The target is a beta family protein from Gammaproteobacteria, possibly a single domain of it: MSQHQYYPQLKWKPAEYESLMLLDQTTLSGFTPIITIPDIDWDYENECYKKSLSSYLSDFGINLAASWKANRPVLLDVKYLDKHGSSRHHPLDMCIQDARVNGKEIIPVVSPAYSQTIYMLFNAT

The starting design is a 66-residue minibinder: MNLAIFMKKIIFDFNFDDDDDDDDDDDKRELFKKLAKEAQKELRKNGFGSRDVFKFVLFISRLLFR

Predicted complex (target, then binder):
Amino acid sequence: MSQHQYYPQLKWKPAEYESLMLLDQTTLSGFTPIITIPDIDWDYENECYKKSLSSYLSDFGINLAASWKANRPVLLDVKYLDKHGSSRHHPLDMCIQDARVNGKEIIPVVSPAYSQTIYMLFNAT
Amino acid sequence: MNLAIFMKKIIFDFNFDDDDDDDDDDDKRELFKKLAKEAQKELRKNGFGSRDVFKFVLFISRLLFR
Repeated sequence: MSQHQYYPQLKWKPAEYESLMLLDQTTLSGFTPIITIPDIDWDYENECYKKSLSSYLSDFGINLAASWKANRPVLLDVKYLDKHGSSRHHPLDMCIQDARVNGKEIIPVVSPAYSQTIYMLFNAT
Repeated sequence: MNLAIFMKKIIFDFNFDDDDDDDDDDDKRELFKKLAKEAQKELRKNGFGSRDVFKFVLFISRLLFR
């Protein structure tokens, strides 16, 4: 089938994962989301980020499993979190492993420049 | 069923919910579950595809949780 699938770009916020949670399987079959995790909030009074990277991401896998009930993977973009990572604690690796523990697969978004038409390959490329 | 009547019902329910923003999160979630279920059924009956159904469910969620 040469039909384009719909790839909505969704920031990973409560309205977004609540909406995914309530979709029936017919609706879920019609799209694959590109999930972008927002940056950790900055505390201007204390001049630090409000959460550690690990605390911020601690529920990601559980929330994904509760929200995305299709079997196919989601696309994940953690570009706003790269600055919080290290060689031992890269945010993308943390999310991939946490998703897998909860039975969900992730295709990372790794393009340094992309558009709304980025076509992630579910084919073996 | 008449899609315009359904849309007016959603708008009306949101206007009533704006009067007291100290509402319980459980009440918002129950309203959202009801509206999301109805929206998926009614839009599909009117020939809308999954793209439009998802967009509308997300629209409802953003109104209730903002």

The site centres on a largely helical stretch of the target from A15 to G30, with Y6, P8, L10 and F31 alongside. Its hydrophobic residues, including L20, L22 and L23, are accompanied by the acidic E16, E18 and D24. The binder's second helix runs past target E18, L22, D24 and T27, while its third faces Y6, E16, L23 and their neighbours. All structures and changes in binding described here come from computation, and none has been confirmed by measurement.

Each mutant carries substitutions in the binder and is compared with the parent sequence, meaning the best design up to that point.

The R44E mutant is predicted to be a worse binder of the target than the parent sequence, which stays in place. Binder R44, on the second helix, forms a salt bridge with target D24, rests against T26 and hydrogen-bonds to T27. The mutant has no reliable pose to inspect, but a glutamate here would plausibly repel D24.

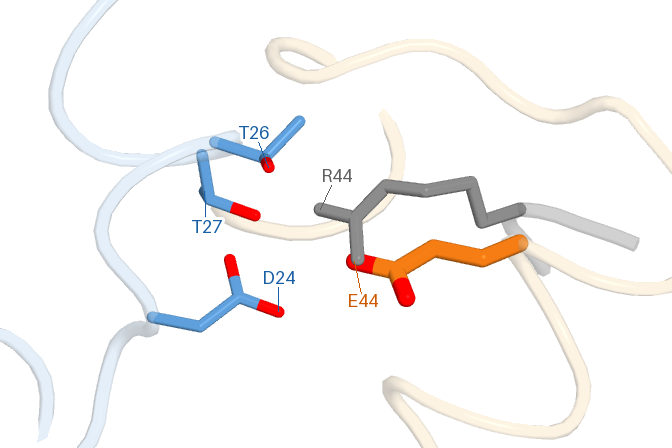
R44E beside target D24, T26 and T27, with the old side chain in gray, the new one in orange and target residues in blue. In every panel, a dashed line is a polar contact in that particular model; the discussion ignores those that don't recur across predictions.

With S50D+F54Y, the modelled interaction is undermined, and the pair is dropped. On the third helix, S50 hydrogen-bonds to the backbone of target T26, and F54 lies among target P8, L10, L20, L23 and F31. The mutant cannot be placed with confidence. Putting a charge or a hydroxyl against this surface could be costly, though either substitution might be responsible.

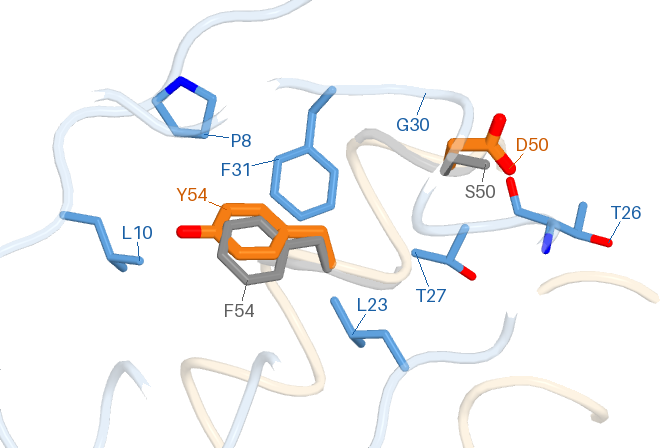
S50D+F54Y with target P8, L10, L23, T26, T27, G30 and F31.

What F32L+R51E does is boost predicted binding, so this mutant becomes the parent sequence. On the second helix, L32 keeps the phenylalanine's contacts with target E18 and L22 but loses S19. On the third, E51 leans on target Y6 as arginine did. Binder R29 also settles against target E18, and S50 gains a hydrogen bond to the backbone of target T27. These adjustments may help, but neither substitution can be credited separately.

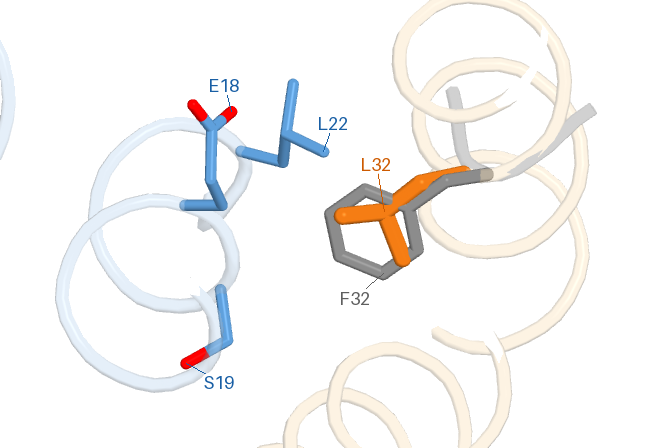
F32L near target E18, S19 and L22.

The F65L mutant looks, in prediction, like a better binder than the parent sequence and is carried forward. At the end of the third helix, leucine covers target A15 and E18 just as phenylalanine did. Meanwhile binder L32 loses touch with target E18, and binder S61 no longer packs against A15. An aromatic ring seems unnecessary here, although the contacts do not explain the gain.

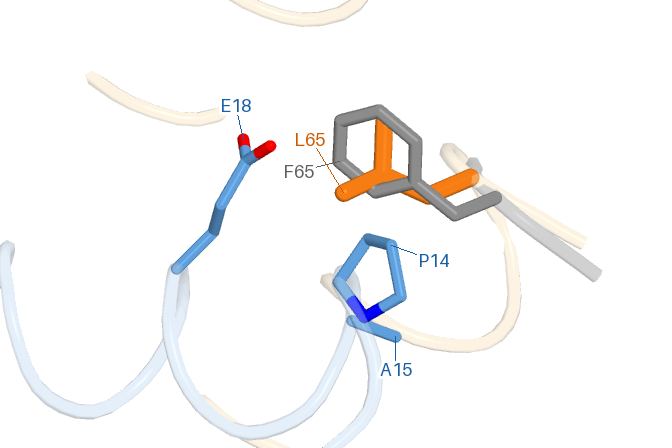
F65L near target P14, A15 and E18.

Toward this target, F54I+L58K is expected to bind worse than the parent sequence and is set aside. I54 retains target Y6, L23 and F31 but no longer reaches P8, L10 or L20. Its third-helix neighbour K58 gives up target S19 while gaining a salt bridge with E16 and a hydrogen bond to the Q9 backbone. Polar groups must shed water to make such bonds, which may offset their benefit, but the two substitutions cannot be disentangled.

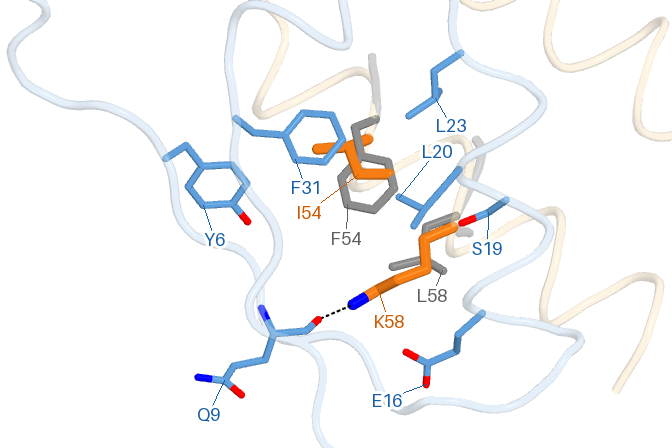
F54I+L58K among target Y6, Q9, E16, S19, L20, L23 and F31.

K33D+L65R weakens the computed interaction, leaving the parent sequence unchanged. D33, on the second helix, touches target L22 as lysine did. R65 keeps target A15 and E18, adds P14 and forms a salt bridge with E18, but binder R29 loses its own bridge to that glutamate. The new ion pair thus seems merely to replace an old one, while D33 brings negative charge toward an acidic site.

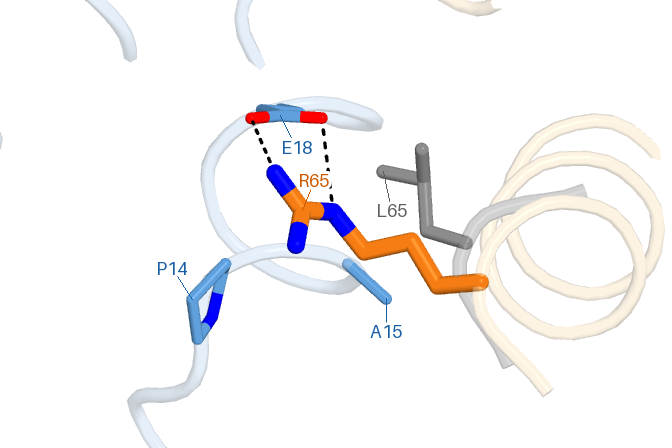
L65R beside target P14, A15 and E18.

The effect of R44H+S50A+V53I+F54V is to reduce predicted binding, and the set is not kept. H44 hydrogen-bonds to target D24 and T27, but the salt bridge is gone. A50 loses serine's hydrogen bonds to the target backbone, I53 stays on target T27, and V54 retains only target Y6, P8 and F31. The missing charge at position 44 is a plausible cause, consistent with R44E, though it is not isolated here.

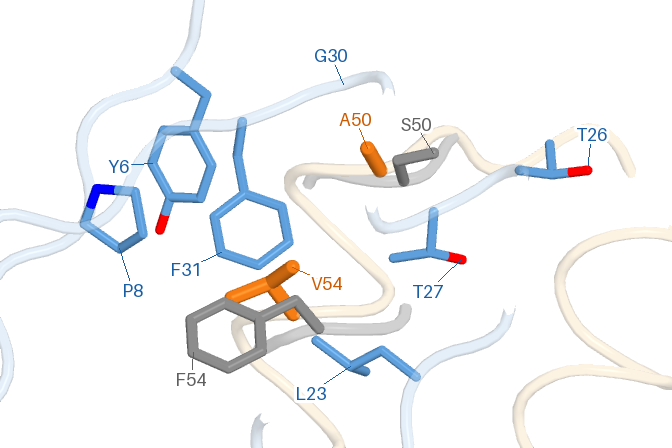
S50A and F54V with target Y6, P8, L23, T26, T27, G30 and F31.

V53A+F54V+K55E+R62K looks about equal to the parent sequence in modelled binding, so the parent sequence stays. All these positions lie on the third helix. A53 only grazes target L23 and T27, V54 again reaches less of the hydrophobic patch, and K62 touches target E16 without arginine's salt bridge. In return, E55 hydrogen-bonds to target Y6, and binder V57 and L58 pick up target L22 and L10, respectively. Gains and losses may cancel, or these side chains may simply be forgiving.

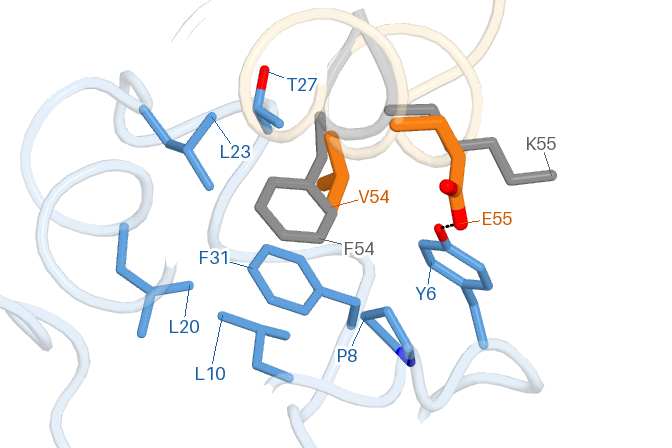
F54V and K55E with target Y6, P8, L10, L20, L23, T27 and F31.

Against the target, the A36V mutant is a poorer predicted binder than the parent sequence and is discarded. Both alanine and valine contact target L22 from the second helix. The differences appear elsewhere: binder L58 loses target S19, and binder S61 trades its hydrogen bond to the A15 backbone for one to S19. The branched valine may be too bulky for this spot, nudging the helices out of their preferred fit.

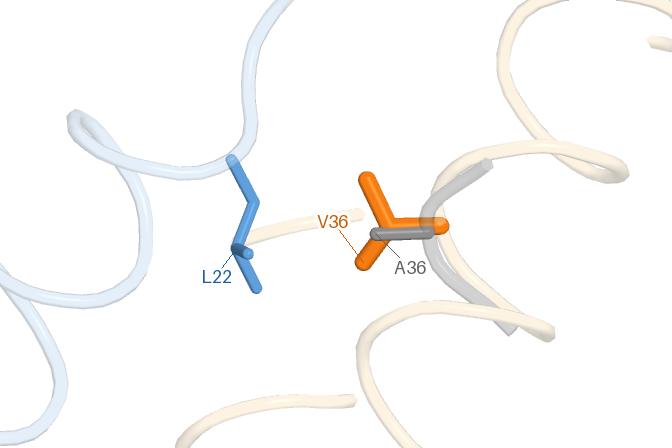
A36V against target L22.

Through S50A+V53I+S61G+R66D, the predicted interaction is reinforced, giving a new parent sequence. A50 sits against target T27 and G30 without serine's hydrogen bonds, and I53 offers T27 a larger nonpolar side chain. G61 gives up a hydrogen bond to the target A15 backbone, and the terminal D66 just brushes A15. Binder L58 gains target L10, although some other contacts lapse. No single substitution can claim the improvement, but the lost hydrogen bonds appear dispensable. Since S50A+V53I also featured in the weaker R44H-containing mutant, that pair becomes a less likely cause of its decline.

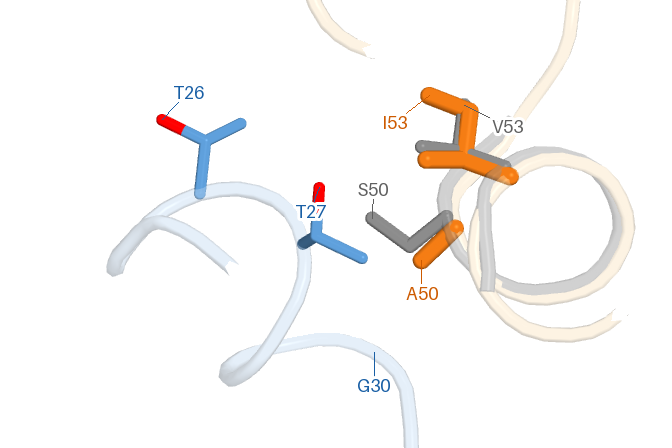
S50A and V53I beside target T26, T27 and G30.

What R29G+A36E+R44Q+E51Q does is sharply reduce predicted binding, and it goes no further. In the parent sequence, R29 and R44 pair with target E18 and D24, A36 meets target L22, and E51 touches target Y6. The mutant yields no trustworthy pose. Removing both arginines while placing a bulkier, charged residue against L22 could well explain this, though the shares are unknown.

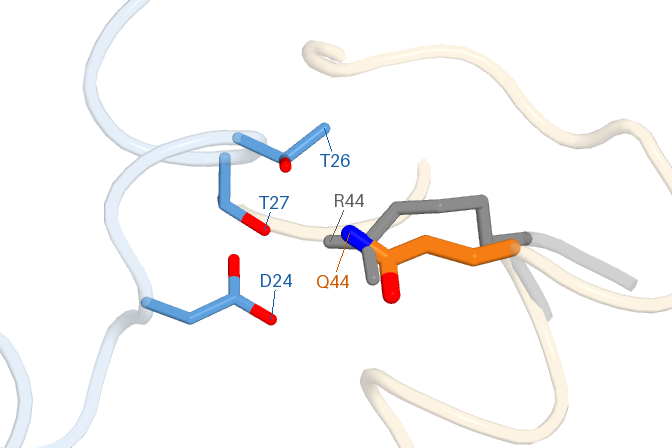
R44Q near target D24, T26 and T27, with the mutant laid onto the earlier design's pose.

F6L+M7E looks like a stronger binder than the parent sequence in the model and takes its place. Both positions lie on the binder's first helix and make no lasting contact with the target before or after. At the interface, binder V57 merely loses target S19. The contacts do not account for the gain, which might instead involve the binder's own fold.

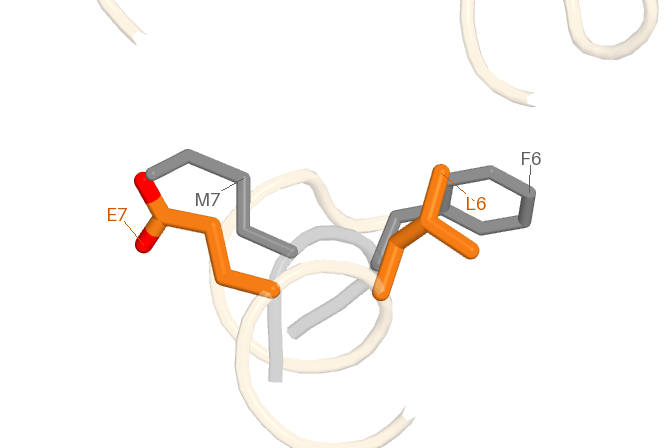
F6L+M7E, with no target residue close enough to be drawn.

For this target, the N15G+E38R mutant is predicted to bind about as well as the parent sequence, which is retained. Binder positions 15 and 38, on the first and second helices, have no persistent target contact with either the old or the new residues. That probably explains why even a charge reversal passes unnoticed.

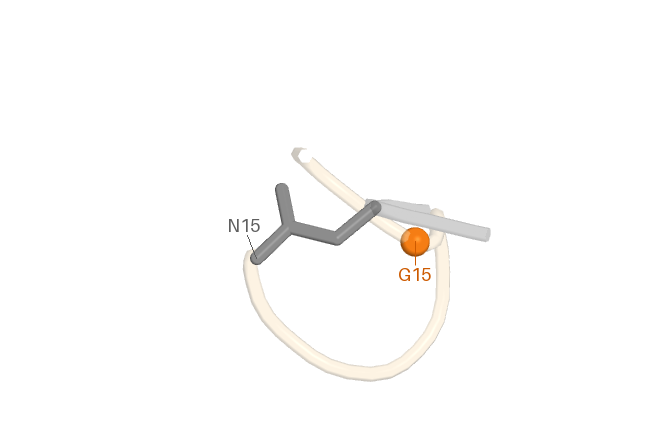
N15G, with no target residue near enough to show.

After D20T, the computed interaction is essentially undisturbed, and the substitution is not adopted. Binder position 20 belongs to an aspartate-rich loop, where neither aspartate nor threonine engages the target. Removing one charge among so many, away from the site, seems to matter little.

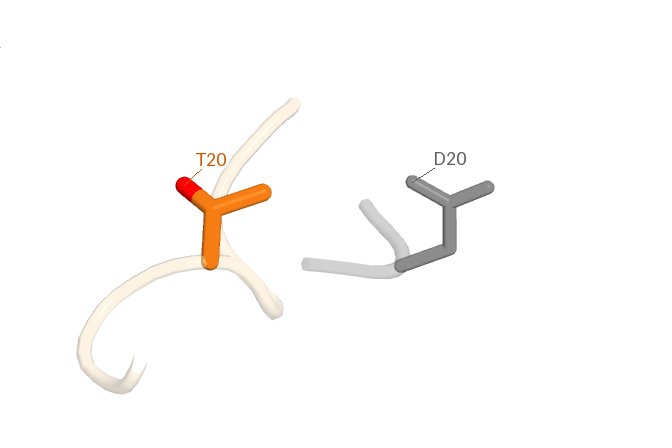
D20T, with the old binder laid onto the new pose and no target residue close enough to be drawn.

N2E+Q40G+A50S+I53V cuts predicted binding heavily, so the parent sequence stands. Q40, on the second helix, hydrogen-bonds to the backbone of target L22 and D24 and to T27, and lies against L23. Glycine does none of this and also tends to destabilize helices. Binder F54 loses target L23 as well. E2 makes no steady contact, while S50 and V53 restore starting residues, with S50 regaining its bond to the target T26 backbone. Q40G is therefore the leading suspect, although the reversions may contribute.

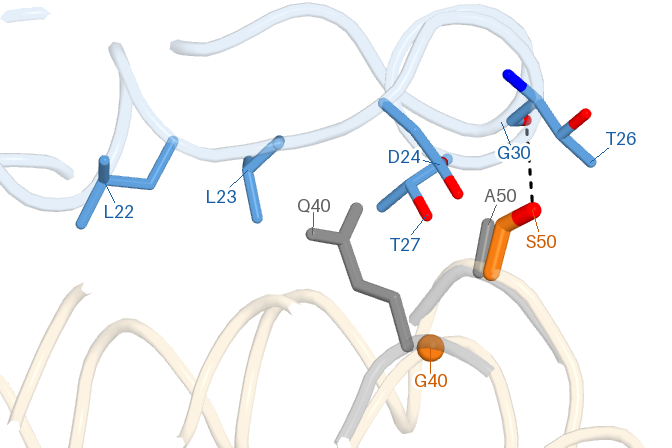
Q40G and A50S with target L22, L23, D24, T26, T27 and G30.

The K55R mutant looks neither better nor worse than the parent sequence in predicted binding and is not taken up. By now K55 only skims target Y6, and arginine makes no steady contact. Binder F54 gains target L10 while binder R29 packs less against target E18. Position 55 appears peripheral, in keeping with the tolerated set that included K55E.

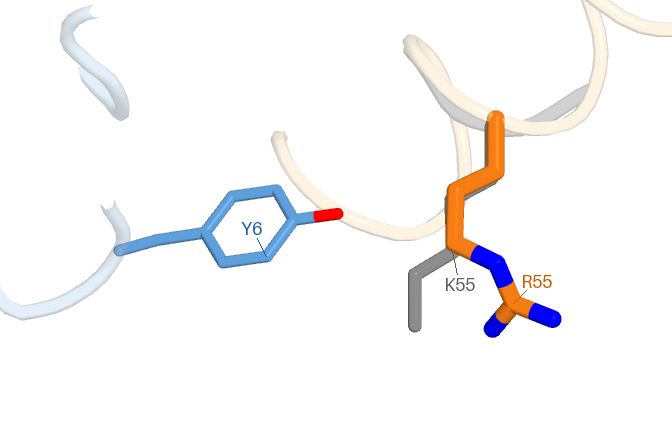
K55R near target Y6.

As a modelled binder of the target, the F54V mutant is about as good as the parent sequence, so phenylalanine stays. Valine keeps target Y6, P8 and F31 but loses L23, and binder L58 loses target E16. Despite its many neighbours, the ring appears dispensable in this background. That also points toward R44H, rather than F54V, in the earlier mutant that carried both.

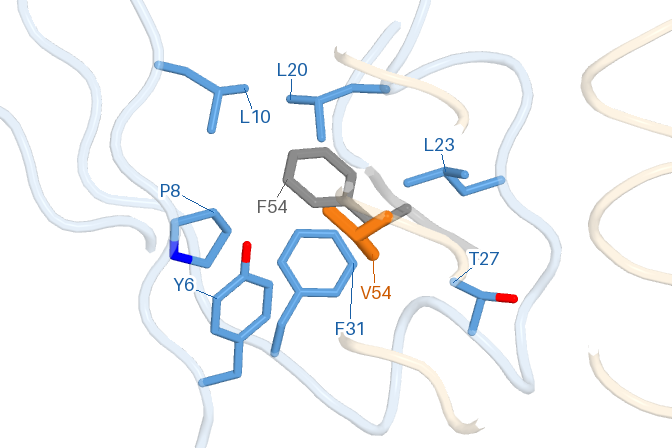
F54V among target Y6, P8, L10, L20, L23, T27 and F31.

With L58Y+R62S, the predicted interaction is severely undermined, and the pair is rejected. Y58 leaves target L10 for A15 and S19 and hydrogen-bonds to E16. S62 loses arginine's salt bridge with E16 and has no steady contact. The whole pose shifts, and binder R29 and L65 stop packing against target E18. Because an earlier mutant with K62 tolerated losing that bridge, the bulky tyrosine may be the greater problem, though serine also removes the positive charge that lysine kept.

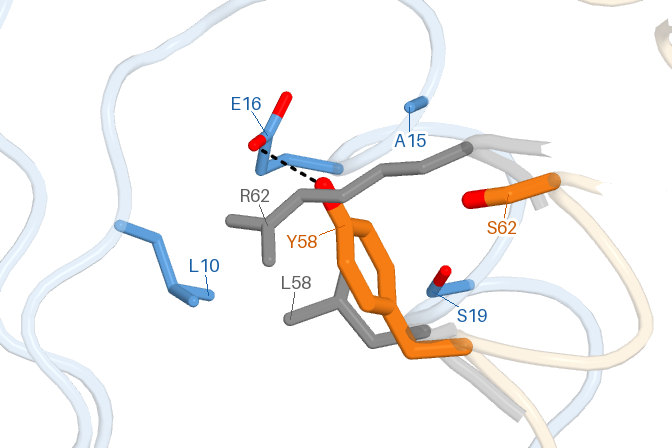
L58Y+R62S with target L10, A15, E16 and S19.

What E38R alone does is leave predicted binding about as it was, and the parent sequence is kept. Neither side chain engages the target from this second-helix position, and binder Q40 simply adds a contact with target D24. Positive charge seems to offer little without an acidic partner in reach.

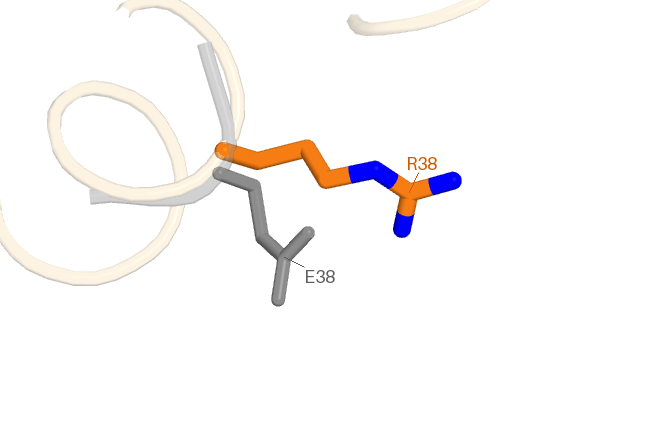
E38R, with no target residue close enough to appear.

The best design overall carries F6L+M7E+F32L+S50A+R51E+V53I+S61G+F65L+R66D. It is predicted to bind far better than the starting design, with a confidently modelled interface: MNLAILEKKIIFDFNFDDDDDDDDDDDKRELLKKLAKEAQKELRKNGFGAEDIFKFVLFIGRLLLD

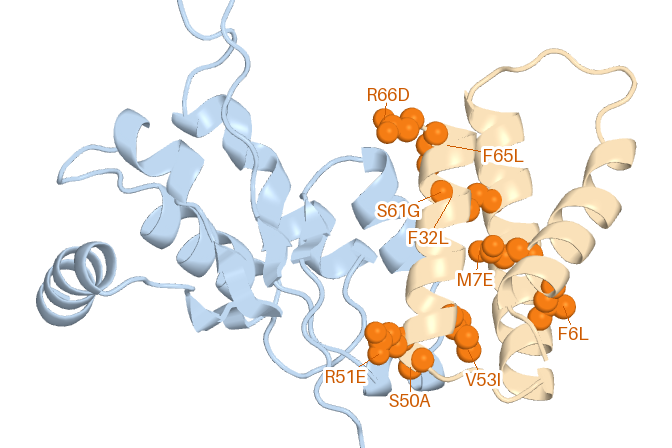
The final complex, with the target in pale blue, the binder in pale orange and side chains that differ from the start as orange spheres.

The predictions favor a binder that combines nonpolar packing with well-placed polar anchors. On the second helix, they favor arginine at 44 for target D24, glutamine at 40 for the backbone around L22 and D24, and a small alanine at 36 against L22. Binder R29 pairs with target E18, and a positive residue at 62 faces E16. Of these assignments, only positions 36 and 44 were tested alone.

Elsewhere, the predictions favor moderate hydrophobic side chains: leucine at 32 against target L22, at 58 against L10 and E16, and at 65 against A15 and E18. Alanine at 50 and isoleucine at 53 suit the surface around target T27, with V57 covering L23. Position 54 accepts phenylalanine or valine beside target Y6, P8 and F31, while binder positions 20, 38 and 55 appear permissive.

The predictions argue against negative charge at 44 and extra bulk at 36. With less certainty, because the substitutions came in groups, they also disfavor removing Q40, stripping the arginines that face the target's acidic residues, and putting lysine or tyrosine at 58. A new salt bridge or hydrogen bond is, by itself, no guarantee of stronger predicted binding.